# Side-chain substitutions in a minibinder against a Blastopirellula protein

## The starting design

The starting design was a 63-residue minibinder, an N-terminal loop followed by three helices. Its target was a carboxypeptidase regulatory-like domain-containing protein from Blastopirellula, possibly represented here by a single domain. Every structure and every judgement of binding below came from computation, not experiment.

Target sequence: MGASGCNATSGPPTGVVQGQVTFDGKPVTNGDITFYSGELGSGISEALDADGKYVTQTPIRTGSYTVTILPPSQPPPEDPRQLIVRVVSKDIPAKYRDPKKSGLRIDVREGDNSFDIEMSE

Starting binder sequence: QRKPFDSKKMGLPLNKNEARAVEIAIKNVKDPEEYLYRVLKAKGRSEEIIEFILRKVREYLAQ

Computed backbone of the complex, before any changes:
Amino acid sequence: MGASGCNATSGPPTGVVQGQVTFDGKPVTNGDITFYSGELGSGISEALDADGKYVTQTPIRTGSYTVTILPPSQPPPEDPRQLIVRVVSKDIPAKYRDPKKSGLRIDVREGDNSFDIEMSE
Amino acid sequence: QRKPFDSKKMGLPLNKNEARAVEIAIKNVKDPEEYLYRVLKAKGRSEEIIEFILRKVREYLAQ
């Protein structure tokens, strides 16, 4: 009767993060969310869906992460000599794109984590 | 012979298009770090995150 089904923590503890990203109350549907920890040497990026929602597709290590929201990437050029065009986004203010300025942090705990982000100017 | 590149298993905060750029750089580019820097800068990533990604790719290539 003991820890049935609980023989799962043979590696570092990990968690999954899910939530919604909005700007002035409206879902941000064209971009991605990035979690980064310089201390852990680890991070993850996930695309925002049609409702501005995300979920980390793999568990990430527990710990403290900075969070940024970025406009979508263009497909990379197959010819490496071609110029790369930056995507302009109006609903992701510049401060949220820089981990030092975003003001967004989450302390990821083992298991399920919820992190909703409301952006404004 | 290196393991297949997998940004999520390596803990790299790359979206799908950026992960594709790493694959292009690894296979087809004379100066992979220069190419990747341009891609990541165009995405708008901070210098700290770019440096982290390039360091991990460099480590991957050294295997």

The binder's N-terminal loop ran along target strand residues G43 to E46, and its N15 hydrogen-bonded to target D32 and S73. Helix 1 followed the target's proline-rich loop from S73 to E78, and helix 2 reached target P80, L70 and D32. Binder R45, in the next loop, hydrogen-bonded to target T34 and S45, while helix 3 covered target Y36.

## R45H/I49V

With R45H/I49V in place, predicted binding was stronger than for the starting design. Binder H45 kept the arginine's contact with target L70 but gave up its hydrogen bonds to target T34 and S45. Binder V49 rested against target Y36, as the isoleucine had. Elsewhere, binder I24 and N28 reached target P80, and binder E18 hydrogen-bonded to target S73. The shorter side chains may have let the binder settle differently, though neither can be credited alone. This mutant became the best design so far.

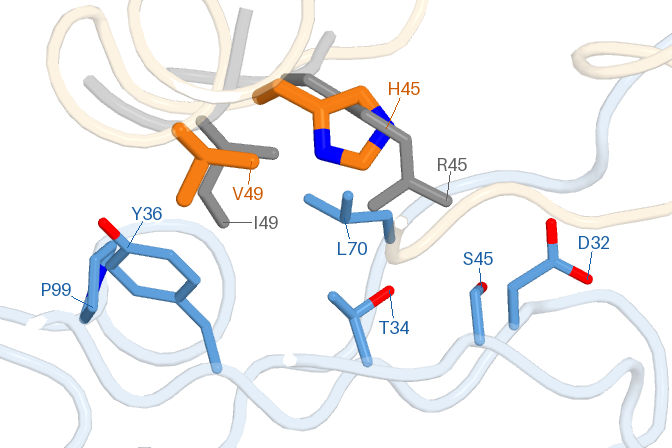
R45H/I49V near target T34, Y36, S45 and L70, with old side chains in gray, new ones in orange and target residues in blue. The close-ups each come from a single predicted structure, whose polar contacts are dashed; the description keeps to bonds found in a majority of the models.

## L14Q/F52Q

Swapping in L14Q/F52Q left a far weaker predicted binder than the best design so far, with no reliable placement on the target. Binder L14 had only grazed target S45, whereas F52 had lain against target Y36 and G41. Replacing that aromatic ring with a polar amide plausibly removed useful packing, although L14Q may have contributed.

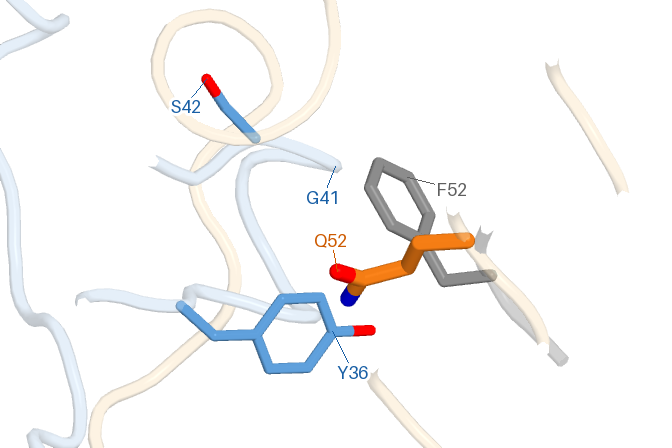
F52Q near target Y36, G41 and S42, with the mutant laid onto the earlier design's pose.

## N17Y/A21V

Had N17Y/A21V been adopted, the target would be expected to be held about as tightly as before. Binder Y17 lost the asparagine's hydrogen bond to the target S73 backbone but extended its contact from target S73–P75 to P76. Binder V21 touched target P76, as the alanine had. Extra nonpolar contact with the prolines may have offset the lost bond.

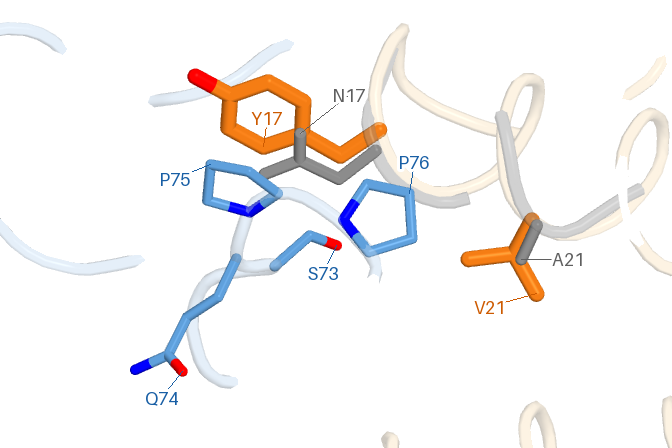
N17Y/A21V beside target S73, Q74, P75 and P76.

## P13L/L14E

Within the binder, P13L/L14E greatly decreased predicted affinity. Binder P13 had sat against target G43 and I44; the leucine found no stable contact, although E14 now touched target I44. The salt bridge from binder K8 to target E46 disappeared, as did the backbone hydrogen bond from binder G11 to target G43. Proline's rigidity may have helped align this loop, but the two substitutions were not separated.

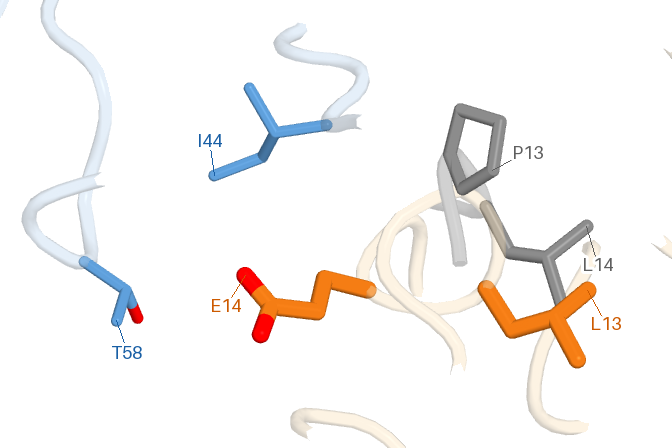
P13L/L14E near target I44 and T58, with the old binder laid onto the new pose.

## E18L/N28D

The predicted consequence of E18L/N28D for complex formation was a loss. Leucine removed a like-charge approach between binder E18 and target D32, but also the hydrogen bond to target S73. Binder D28 no longer met target P80 as the asparagine had, and binder Y35 and V39 let go of target L83. A looser hold on this target loop could explain the result.

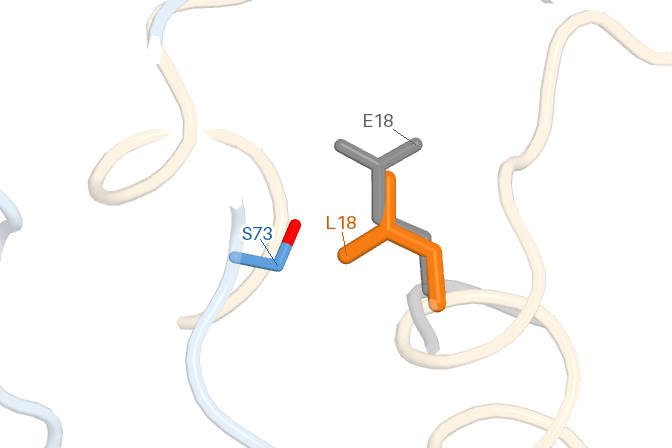
E18L beside target S73.

## L12A/V57F

With L12A/V57F in place, modelled binding was weaker than for the best design so far. Binder L12 had brushed target G43 and I44, and alanine brushed only G43. Binder position 57 made no lasting target contact with either side chain. The effect was probably indirect, as binder K8 lost its salt bridge to target E46 and binder I24 and N28 left target P80.

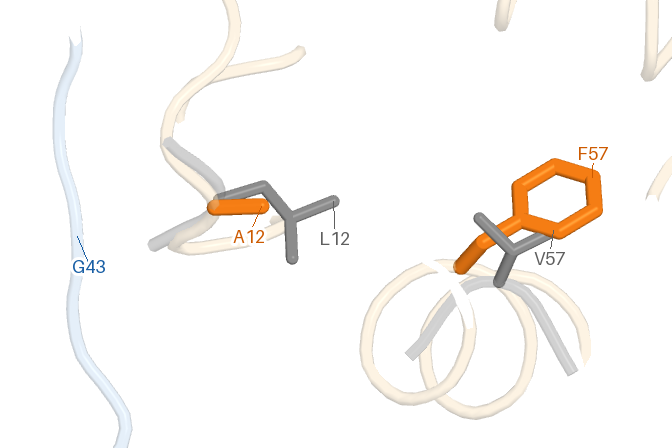
L12A/V57F, with target G43 drawn.

## V29M

Swapping in V29M left a predicted binder about as good as before. Methionine, like valine, lay against target P80, suggesting that either nonpolar side chain could serve. The salt bridge from binder R20 to target E78 lapsed without evident cost.

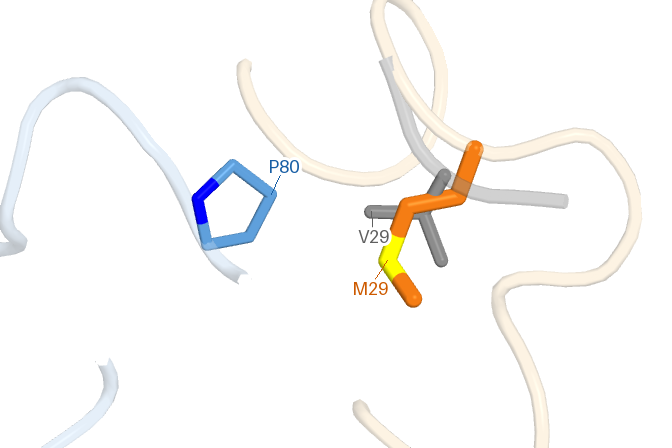
V29M beside target P80.

## P13Q/A21S

Had P13Q/A21S been adopted, the target would be expected to be held far more weakly. Binder Q13 made backbone hydrogen bonds to target G43 and S45 and touched target I44 and T58, while binder S21 retained the alanine's contact with target P76. However, binder K8 again lost target E46. The new bonds may reflect a rearranged loop that fitted less well without its proline, though A21S could share responsibility.

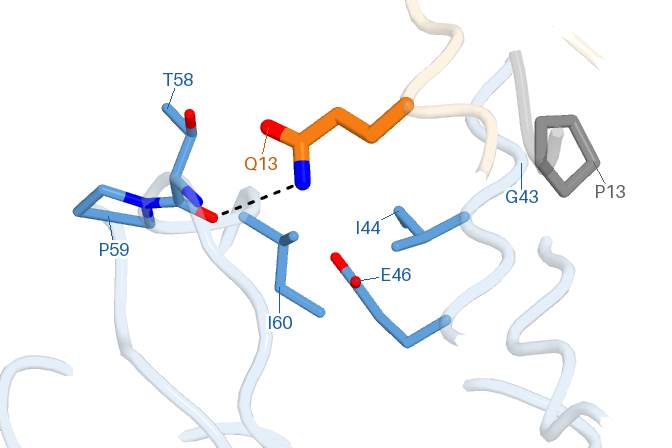
P13Q near target G43, I44, E46 and T58, with the old binder laid onto the new pose.

## G44R/E48R

The G44R/E48R change sharply decreased the binder's computed affinity. Binder G44 had scarcely reached target L70 and R97. Arginine there met target P71 but brought its positive charge close to target R86 and R97. Binder R48 stayed against target Y36, like the glutamate. Repulsion at binder position 44 was a plausible cause, though not an isolated one.

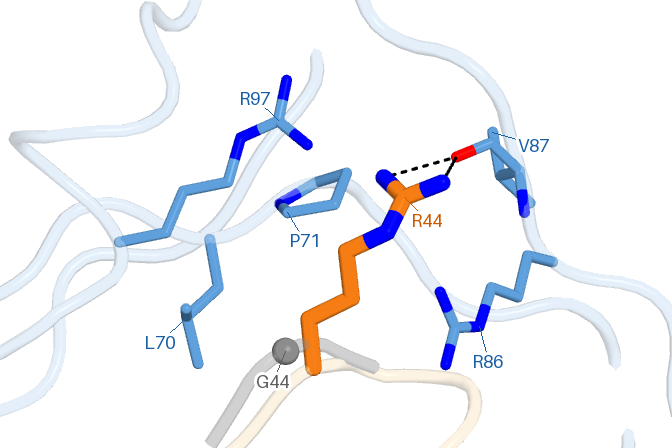
G44R near target L70, P71, R86 and R97.

## N15A

For N15A, the predicted consequence was a gain in binding. Binder N15 had hydrogen-bonded to target D32 and S73, whereas alanine only skimmed these residues and target S45. Binder N17 gained contact with target P76, and binder E18 lost its bond to target S73. The contacts did not readily explain the gain; perhaps the asparagine's bonds had not repaid the cost of shedding its bound water. N15A joined R45H/I49V in the best design so far.

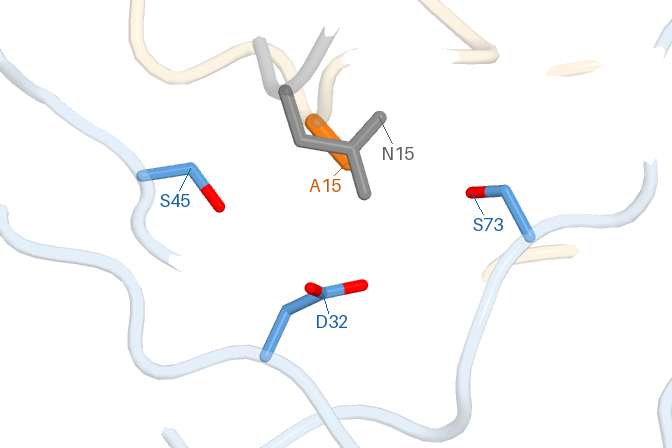
N15A near target D32, S45 and S73.

## I24L

With I24L in place, predicted binding was about the same as for the new best design so far. Binder I24 had nestled against target P76 and P80, while leucine made only light contact with these and target P77 and E78. The R20 salt bridge from the binder to target E78 was also lost. A nonpolar side chain of the same size apparently sufficed, and I24 was retained.

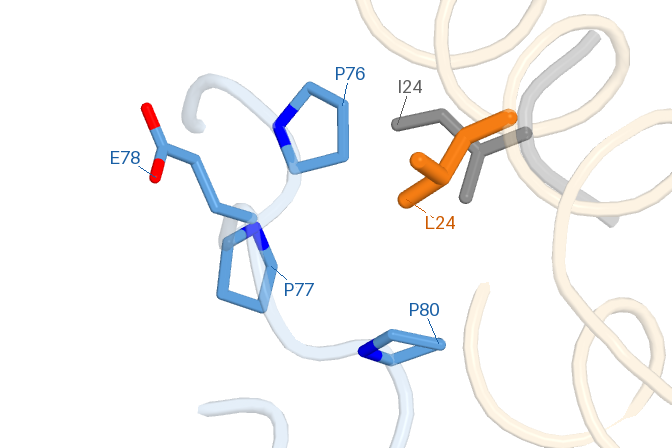
I24L near target P76, P77, E78 and P80.

## E18D/F52L

Swapping in E18D/F52L produced a much weaker predicted binder. Binder E18 had by now only grazed target S73, and aspartate placed its negative charge near target D32. Binder L52 kept the phenylalanine's contacts with target Y36 and G41 and added target S42, but binder K8 lost target S45, E46 and Q57. Repulsion, loss of the aromatic ring, or both may have displaced the binder.

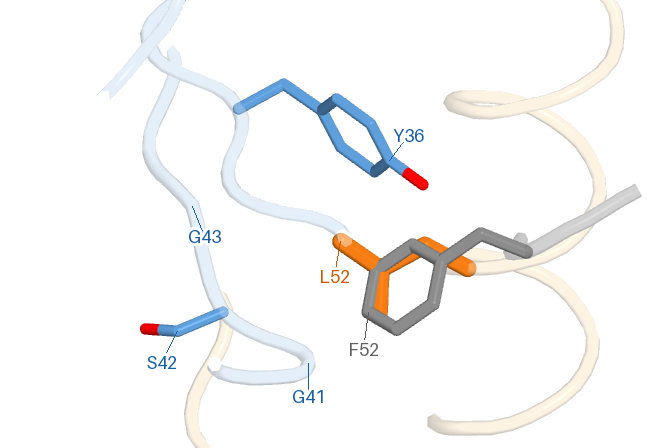
F52L near target Y36, G41, S42 and G43.

## G44D

Had G44D been adopted, the modelled hold on the target would have been about equally tight. Unlike glycine, binder D44 formed salt bridges with target R86 and R97, complementing the charges that arginine had confronted. Meanwhile, binder I24 and N28 lost target P80, and binder Y35 lost target L83. These shifts may have cancelled any benefit, and glycine stayed.

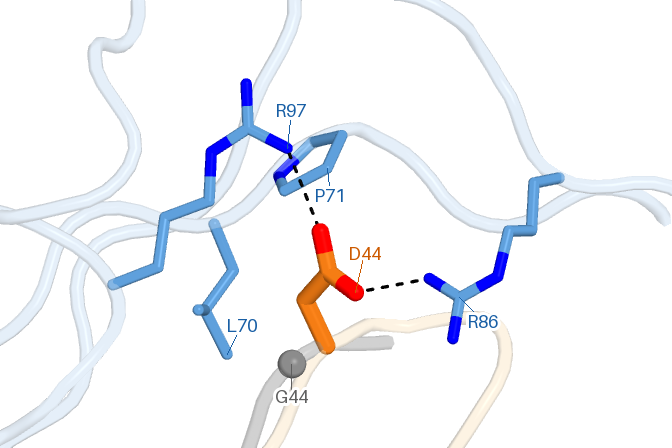
G44D near target L70, P71, R86 and R97.

## N28I/G44M

Within the binder, N28I/G44M greatly reduced predicted affinity, and no trustworthy complex emerged. Binder N28 had touched target P80, and G44 had lain at the edge of target L70 and R97. Methionine would add bulk near the target arginines without aspartate's compensating charge, but the branched isoleucine could equally have been responsible.

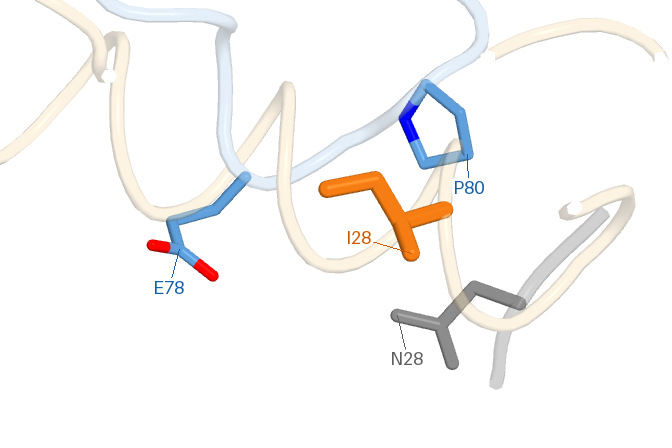
N28I near target E78 and P80, with the mutant laid onto the earlier design's pose.

## R20E

The computed consequence of R20E was a large loss, leaving the binder's position uncertain. Binder R20 had lain against target P76 and paired with target E78. Since V29M and I24L had shed that salt bridge harmlessly, the likelier problem was placing a negative charge opposite target E78, perhaps along with poorer cover of the proline.

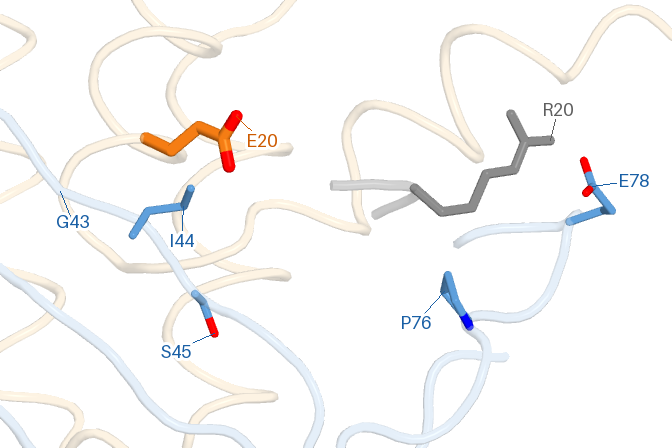
R20E near target P76 and E78, with the mutant laid onto the earlier design's pose.

## E18V

With E18V in place, predicted binding was far weaker, and no dependable binding arrangement was found. The slight contact between binder E18 and target S73 could not explain this. Valine favors helices less than glutamate does and may have disturbed helix 1, although that would not account for the earlier mutant carrying leucine here.

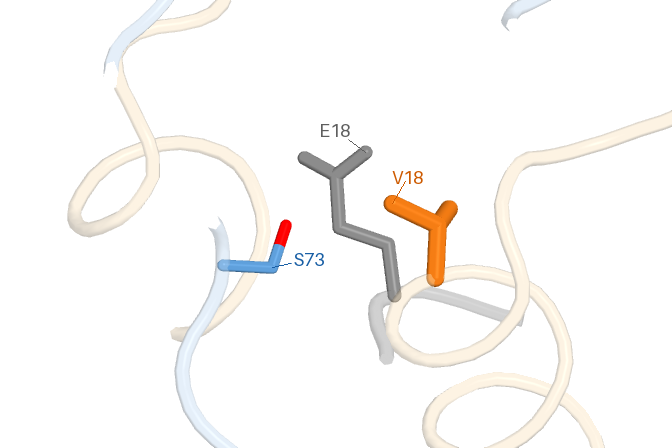
E18V beside target S73.

## L12Y

Swapping in L12Y left a far weaker predicted binder. Tyrosine pressed against target G43 and I44, which leucine had only brushed, and hydrogen-bonded to target S45. Yet binder K8 lost its bonds to target S45 and E46, and binder G11 lost its backbone bond to target G43. The larger ring seemed to gain local contact at the expense of the loop's alignment.

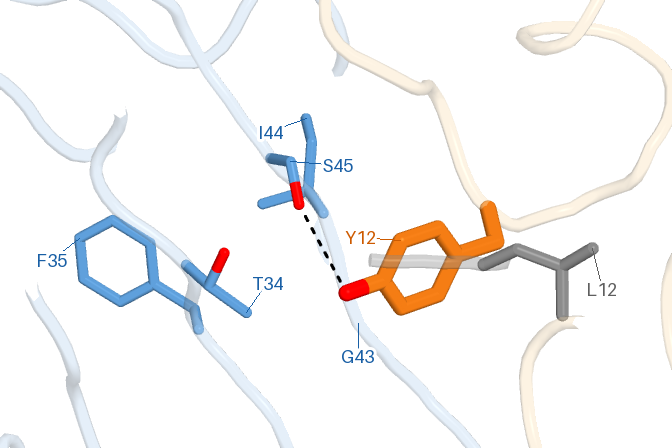
L12Y near target T34, F35, G43, I44 and S45.

## E18Q/I24T

Had E18Q/I24T been adopted, the target would be expected to be held much more weakly, and no credible placement resulted. Glutamine removed the charge of binder E18, near target S73. Threonine offered a smaller, more polar surface where binder I24 had covered target P76 and P80. Either could have mattered, since leucine was tolerated at position 24 and every replacement of E18 had accompanied a decline.

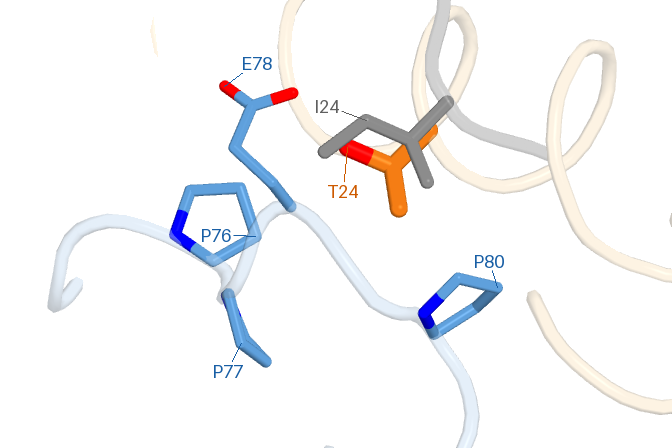
I24T near target P76, P77, E78 and P80, with the mutant laid onto the earlier design's pose.

## What the target wants from a binder

The best design overall carried N15A/R45H/I49V. It had a confidently modelled interface and was predicted to bind far better than the starting design.

Final binder sequence: QRKPFDSKKMGLPLAKNEARAVEIAIKNVKDPEEYLYRVLKAKGHSEEVIEFILRKVREYLAQ

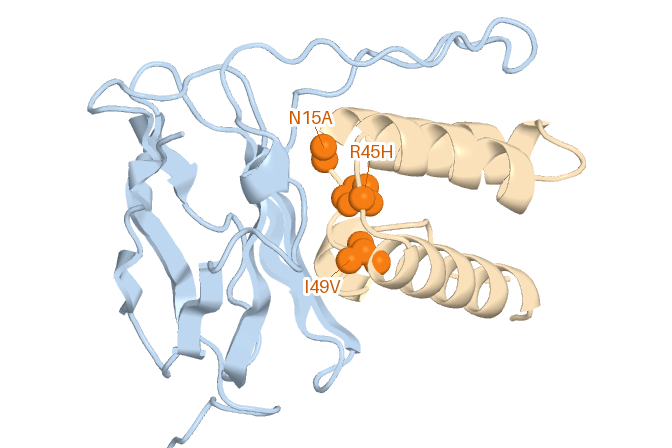
The whole final complex, with the target pale blue, the binder pale orange and side chains that differ from the start as orange spheres.

Along target G43–E46, the predictions favored an undisturbed binder loop: K8 for the salt bridge, G11 for backbone pairing, leucine at 12 and proline at 13. Every mutant that lost the K8 salt bridge fared worse.

The target's proline-rich loop and neighboring L83 and V85 favored largely nonpolar cover, supplied by binder A21, I24, V29, Y35, V39 and A42 and flanked by N17 and N28. Leucine at 24 and methionine at 29 were tolerated. Binder R20 suited target E78, and binder K43, never varied, paired with target D32. Near target D32 and L70, the predictions favored alanine at binder position 15 and histidine at 45, the latter tested only together with V49. Target Y36 was covered by binder E48, V49 and F52, and both mutants lacking that phenylalanine did badly, though each carried a second substitution.

The predictions argued against an acid at binder position 20, tyrosine at 12 and replacing E18, and less certainly against long basic or nonpolar side chains at 44. Added hydrogen bonds and salt bridges were no guarantee of improvement, as both predicted gains came with shorter side chains that gave up hydrogen bonds.